# Reshaping a nanobody against a tRNA-binding domain

The surface this nanobody covered was mostly beta strand, bordered by loops and a little helix, with hydrophobic side chains lying among charged ones. It belongs to the tRNA-binding domain of methionine–tRNA ligase from Methanospirillum hungatei JF-1.

Target: EFAKVEMKTGKILSAEQVPKSTKLLKLQVSIGDEVRQIVSGIAQFHNPEELVGKDVVVCTNLKPAKIFGIESNGMILAAGDNASLLRPETPVPSGTKIR

Starting nanobody: DVQLVESGGGSVQAGGSLRLSCAASGRTSSIDIMAWFRQAPGKEREFVVAIDLKTGKASYADSVKGRFTISVDNAKDTVYLQMNSLKPEDTAVYYCAAVLRGDGYAQRFAYWGLGTQVTVSS

The two are predicted to dock like this:
Amino acid sequence: EFAKVEMKTGKILSAEQVPKSTKLLKLQVSIGDEVRQIVSGIAQFHNPEELVGKDVVVCTNLKPAKIFGIESNGMILAAGDNASLLRPETPVPSGTKIR
Amino acid sequence: DVQLVESGGGSVQAGGSLRLSCAASGRTSSIDIMAWFRQAPGKEREFVVAIDLKTGKASYADSVKGRFTISVDNAKDTVYLQMNSLKPEDTAVYYCAAVLRGDGYAQRFAYWGLGTQVTVSS
């Protein structure tokens, strides 16, 4: 249910392809005062250069995980088979709580 | 440890320019990202710009795009913020931040400078 999942806006500061993976990007995402490394399976539909500077929605209260040997602390939300990113309709500061 | 020292703040009339510097010292080889944040009176600290030191790619807050430019002098471990076309709403204390290369779960802005005041008069 929604109250148990914490989501905030984030701003993508960097994105790079995970070596030897066609599906994974390694992202550095600003969420308010912190920056999180997030591994996301959106590479087939988003190139790294297009992502830098975008505001996105991040699930922030997941346990950290290792994905392809890389630490990931959060999840970028996307919808549909083409990994359409959920984004604020208008700009908001990074780290804004989703309610 | 990493120490960050900001300089270049001051007062300027609207439409003017200032250039901020952030000099890093200590374990600077571990820094992945350098960033600027700002805090206006009565407001939360907000993101301004960050630069990925490996690639040179920068990401700006929408409110400063086209007016602010970040650059890096790797030989001096210094990051600059050129602020042009300044507006009264840019008035704030500007903080430099450094994010260390992540080896685990806590890749965060680990180090902050003390801030430098920027005041823009109308």

All structures and binding changes here were computed, not measured in the lab. Each design was made from, and compared with, the best so far, called the working design. Numbering runs sequentially along each chain, not by an antibody scheme, and CDR1 to CDR3 are the nanobody's binding loops.

## Design 1: Ala106 and Gln107

In CDR3, alanine 106 went to arginine and glutamine 107 to glycine. Their original contacts were unknown, since the starting nanobody could not be placed reliably.

The pair outperformed the start in silico and became the working design. Gly107 formed a backbone-to-backbone hydrogen bond with target Val35, while Arg106 found no lasting partner. Glycine's flexibility may have helped the loop meet the strand, but neither substitution was tested alone.

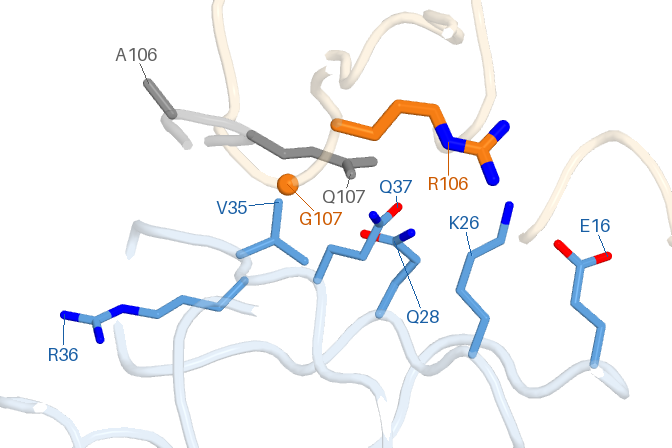
Alanine 106 to arginine and glutamine 107 to glycine near target Val35, with old side chains gray, new ones orange and target residues blue. Each close-up shows one of several predicted models, with close polar atoms joined by dashes; only those that persist from model to model count as bonds in the text.

## Design 2: Phe109

Phenylalanine 109, a CDR3 residue resting against target Glu34 and Val35, was changed to arginine. By the model, binding became less likely. No dependable binding position emerged, suggesting that a flexible, charged chain could not replace the ring's packing, even beside a glutamate.

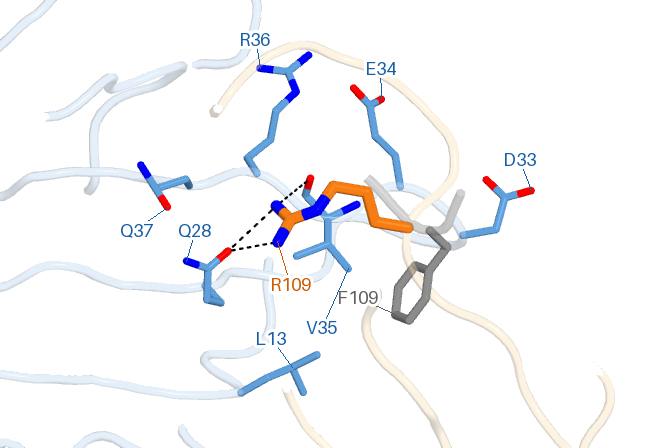
Phenylalanine 109 to arginine, beside target Glu34 and Val35.

## Design 3: Ala50

In CDR2, alanine 50 touched target Leu13 and was changed to leucine. This underperformed badly in silico. The model could no longer settle on a complex, perhaps because the larger side chain had no room.

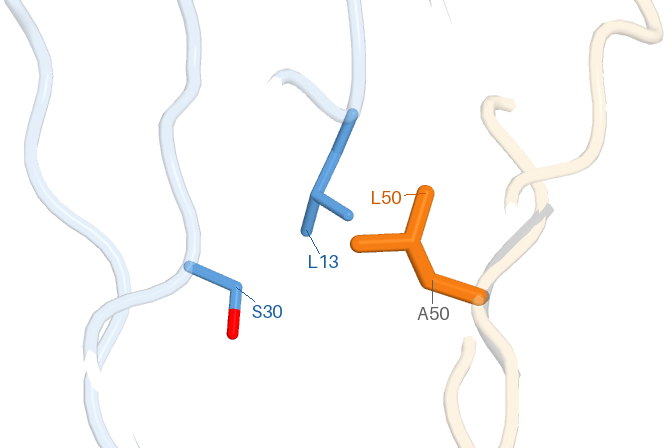
Alanine 50 to leucine, overlaid on the earlier pose near target Leu13 and Ser30.

## Design 4: Arg108

Arginine 108 in CDR3 was changed to tyrosine. It had formed a salt bridge with target Glu34 and a backbone hydrogen bond with target Val35. The model judged the variant far less likely to bind. Its placement became uncertain, possibly in part because a positive charge was lost beside an acidic stretch.

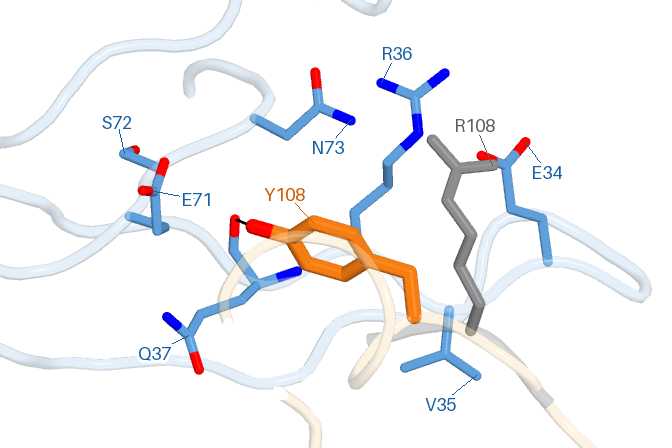
Arginine 108 to tyrosine, with target Glu34 and Val35.

## Design 5: Phe109

Phenylalanine 109, lying against target Glu34 and Val35, was next changed to tyrosine. This outperformed the working design in silico and was carried forward.

Tyr109 kept both contacts, added packing against target Asp33 and hydrogen-bonded to target Ser30. Tyrosine is phenylalanine with a hydroxyl, so it probably preserved the ring's fit while reaching a polar partner.

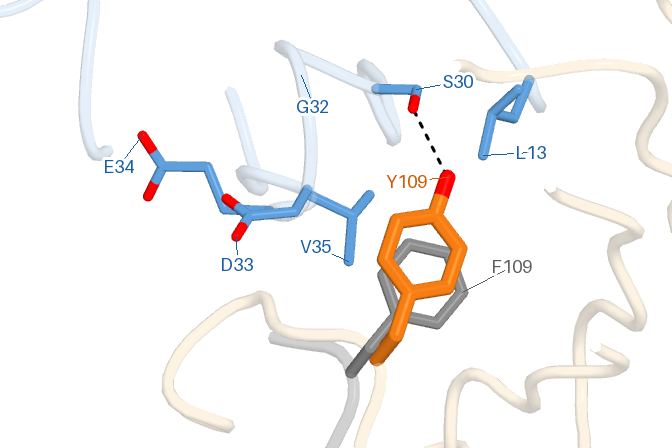
Phenylalanine 109 to tyrosine, among target Ser30, Asp33, Glu34 and Val35.

## Design 6: Thr55

Threonine 55 in CDR2, which had no consistent target contact, was changed to aspartate. The design underperformed in silico. Asp55 found no partner either, and binder Gly107 lost its bond to target Val35. Local contacts did not explain that distant effect.

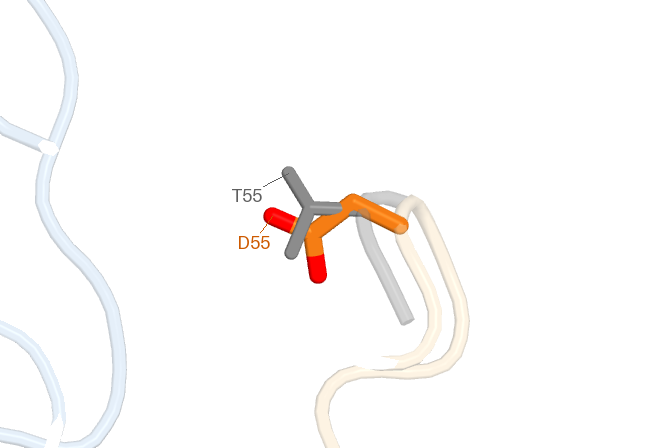
Threonine 55 to aspartate, with no target residue close enough to draw.

## Design 7: Ile33

In CDR1, isoleucine 33 sat against target Leu13 and Gln28 and was changed to leucine. The result was less likely to bind, by the model.

Leucine kept both contacts, but binder Tyr60 lost its backbone hydrogen bond to target Lys11, and binder Tyr109 let go of target Ser30 and Glu34. Different branching may have nudged the wider interface.

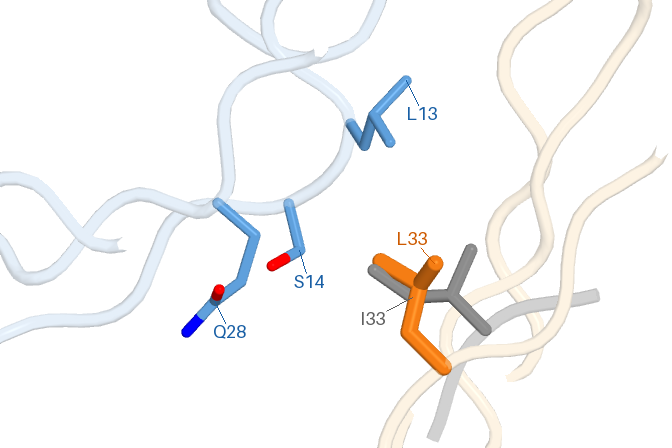
Isoleucine 33 to leucine, beside target Leu13 and Gln28.

## Design 8: Lys57

Lysine 57 in CDR2, in contact with target Glu49 and Val52, was changed to tyrosine. The two designs were about level in silico, so lysine stayed.

The nanobody shifted, with Tyr57 against target Lys11, Leu13, Val52 and Gly53. New packing appeared elsewhere, but losses included the salt bridge from binder Arg45 to target Asp33. Gains and losses may have cancelled.

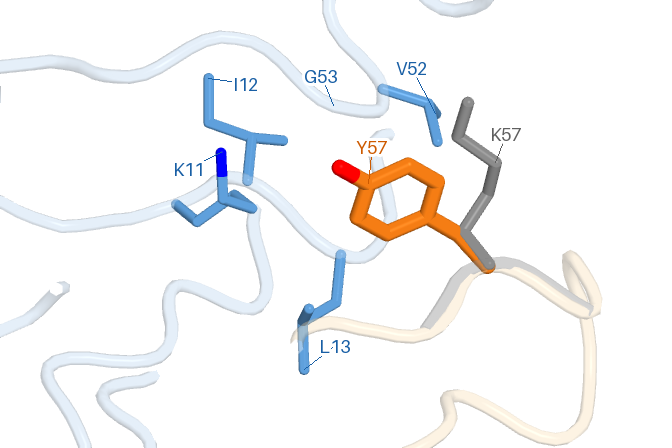
Lysine 57 to tyrosine near target Lys11 and Val52, with the old binder overlaid on the new pose.

## Design 9: Tyr109

Tyrosine 109, which bonded to target Ser30 and lay along target Asp33 to Val35, was changed to histidine. Modelled binding became far less likely.

His109 held no stable contact, the nanobody moved, and binder Arg45, Tyr60 and Gly107 lost their polar links to the target. The smaller, more polar ring apparently could not anchor this spot.

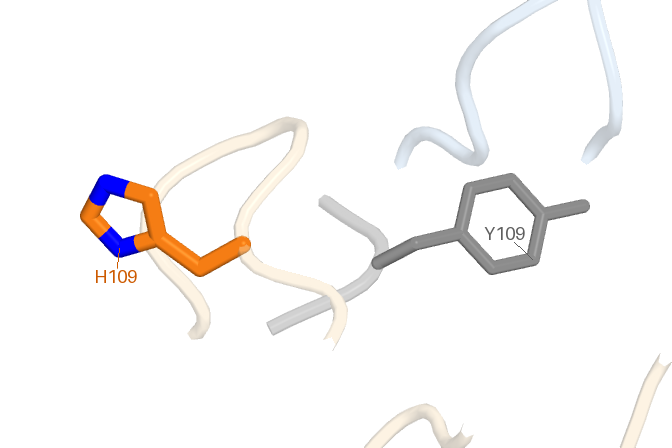
Tyrosine 109 to histidine, with the old binder overlaid on the new pose and no target residue close enough to draw.

## Design 10: Asp103 and Arg108

In CDR3, aspartate 103 went to threonine and arginine 108 to tryptophan. The aspartate had grazed target Gln37 and Glu71, while the arginine's backbone bonded to target Val35.

The pair underperformed by a wide margin in silico and could not be placed reliably. Losing arginine was a plausible cause, given design 4, but the two effects were not separated.

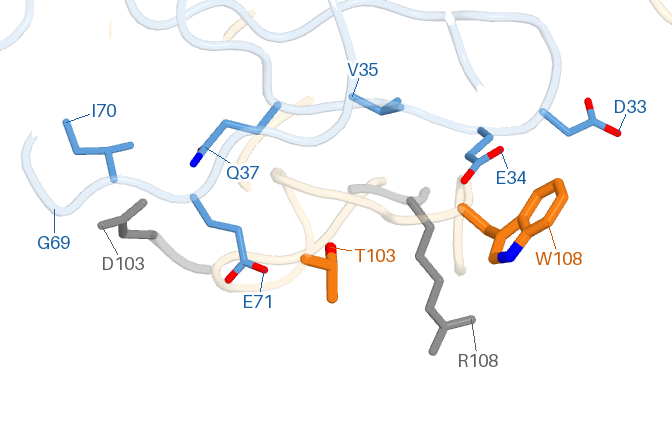
Aspartate 103 to threonine and arginine 108 to tryptophan, near target Val35, Gln37 and Glu71.

## Design 11: Ile33

Isoleucine 33, touching target Leu13 and Gln28, was shortened to valine. The model rated binding far less likely. Val33 reached only target Leu13, although new contacts formed elsewhere, including a hydrogen bond from binder Asp52 to target Ser14. Isoleucine's exact shape seemed to matter, but the contacts did not explain so large a drop.

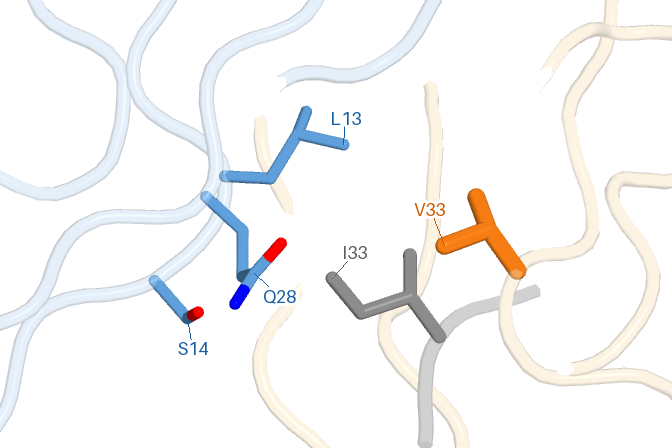
Isoleucine 33 to valine, with target Leu13, Ser14 and Gln28.

## Design 12: Asp103 and Gly107

Aspartate 103 went to glycine and glycine 107 to leucine. The former had brushed target Gln37 and Glu71, and the latter had paired with the backbone of target Val35.

This combination underperformed in silico. Gly103 had no regular partner, Leu107 leaned on target Val35 without the hydrogen bond, and binder Arg108 gained packing against target Glu34. Trading that bond for packing may have hurt, though either substitution could have been responsible.

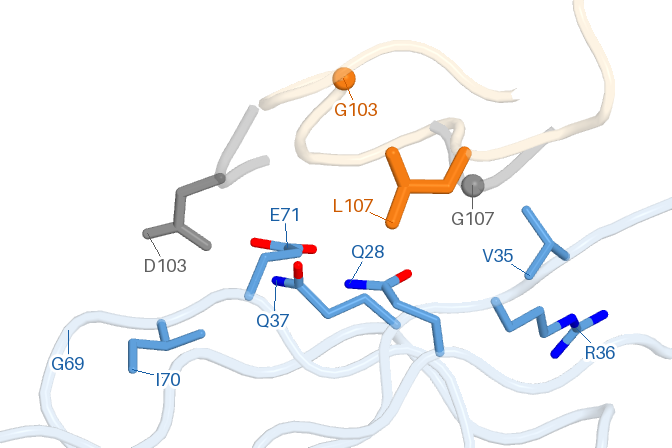
Aspartate 103 to glycine and glycine 107 to leucine, near target Val35, Gln37 and Glu71.

## Design 13: Ala50 and Gly107

Alanine 50, against target Leu13, went to phenylalanine, and glycine 107, bonded to target Val35, went to proline. By the model, this design was far less likely to bind.

No convincing complex emerged. Phenylalanine may have crowded the interface, while proline stiffens the backbone and lacks an amide hydrogen to donate. Either could have caused the decline.

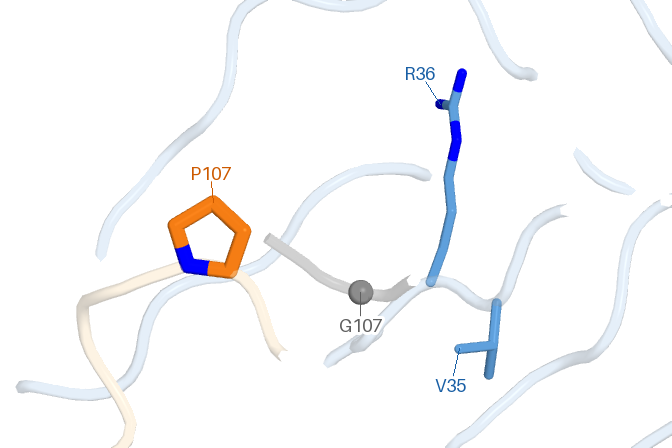
Glycine 107 to proline, overlaid on the earlier pose beside target Val35 and Arg36.

## Design 14: Arg101

Arginine 101 in CDR3, with no persistent target contact, was changed to leucine. The variant outperformed the working design in silico and replaced it.

Leu101 only grazed target Gln28, which binder Ile33 no longer touched, and binder Tyr109 gained a backbone-to-backbone hydrogen bond with target Asp33. The benefit may have been indirect, through how the loop settled.

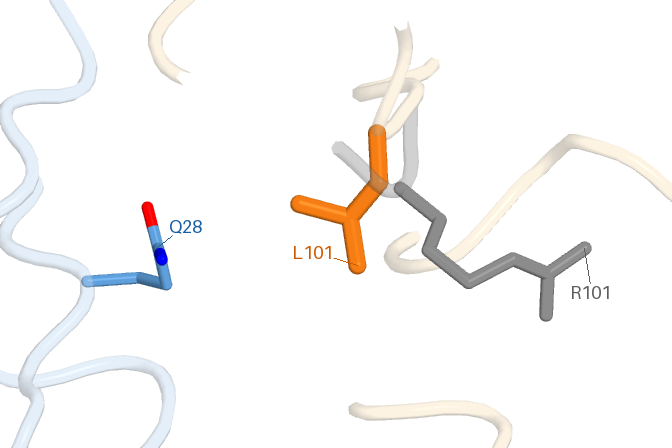
Arginine 101 to leucine, near target Gln28.

## Design 15: Asp52 and Arg108

Aspartate 52 in CDR2 went to valine, and arginine 108 in CDR3 to threonine. The aspartate had hydrogen-bonded to target Ser14, while the arginine now only skimmed target Asp33 to Val35.

The pair underperformed heavily in silico. Val52 rested on target Leu13, and Thr108 bonded to the backbone of target Asp33. These contacts apparently did not make up for what was removed.

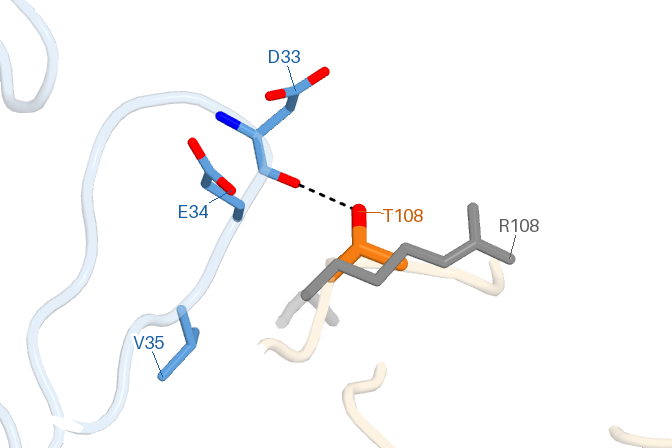
Arginine 108 to threonine, beside target Asp33, Glu34 and Val35.

## Design 16: Asp52

Aspartate 52, the partner of target Ser14, was changed to valine alone. Binding was less likely, by the model.

Val52 again met target Leu13. Packing grew elsewhere, though binder Val99 lost touch with target Val35. Valine's side chain cannot hydrogen-bond, so the site probably favored a polar group.

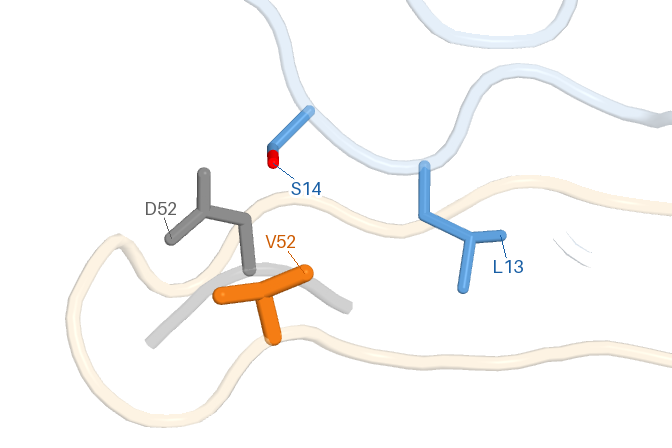
Aspartate 52 to valine, with target Leu13 and Ser14.

## Design 17: Arg108

Arginine 108, lightly touching target Asp33 to Val35, was changed to threonine alone. It underperformed severely in silico, and the model lost any clear placement.

This substitution was thus enough for a large drop like that of design 15. Attraction to the acidic target Asp33 and Glu34 would fit every replacement tried here, though arginine's sparse contacts left that uncertain.

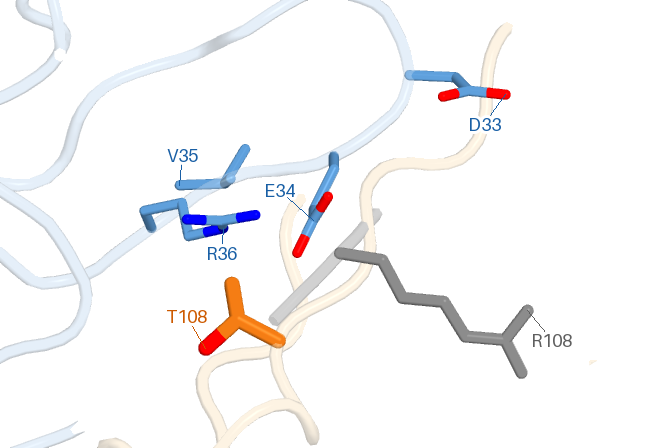
Arginine 108 to threonine, alongside target Asp33 to Arg36.

## The resulting nanobody

Design 14 was the best overall, far more likely to bind than the start by the model, with moderate confidence in its interface. It carried arginine 101 to leucine, alanine 106 to arginine, glutamine 107 to glycine and phenylalanine 109 to tyrosine.

Final sequence: DVQLVESGGGSVQAGGSLRLSCAASGRTSSIDIMAWFRQAPGKEREFVVAIDLKTGKASYADSVKGRFTISVDNAKDTVYLQMNSLKPEDTAVYYCAAVLLGDGYRGRYAYWGLGTQVTVSS

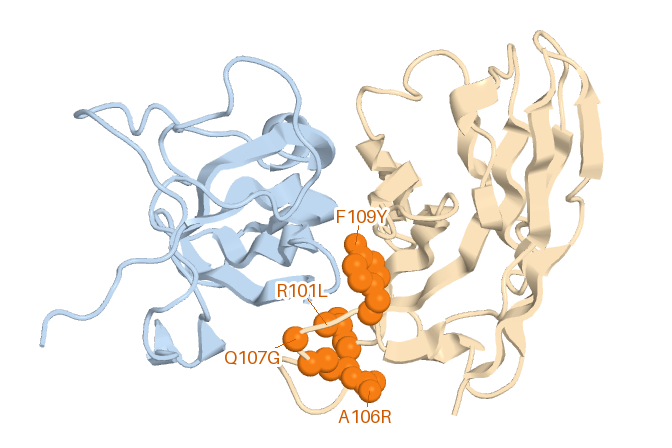
The final complex, with the target pale blue, the binder pale orange and side chains that differ from the start as orange spheres.

## What this target wants

The predictions favored a binder gripping two hydrophobic spots, with hydrogen bonds around each. At target Val35, binder Val99 supplied packing, Gly107 paired with the backbone, and Tyr109 offered a six-membered ring whose hydroxyl could reach target Ser30. Nearby, the model preferred a positive arginine at binder position 108, and leucine over arginine at 101.

At target Leu13, it favored isoleucine at binder position 33 and a small alanine at 50, with Asp52 bonding to target Ser14. Binder Phe47, Ser59 and Tyr60 also lined this patch but were never varied.

The predictions argued against adding bulk at binder position 50, reshaping Ile33, making 52 hydrophobic or 55 acidic, replacing Arg108, or putting arginine or histidine at 109. Replacing Gly107 also looked risky, though that evidence came only from paired substitutions.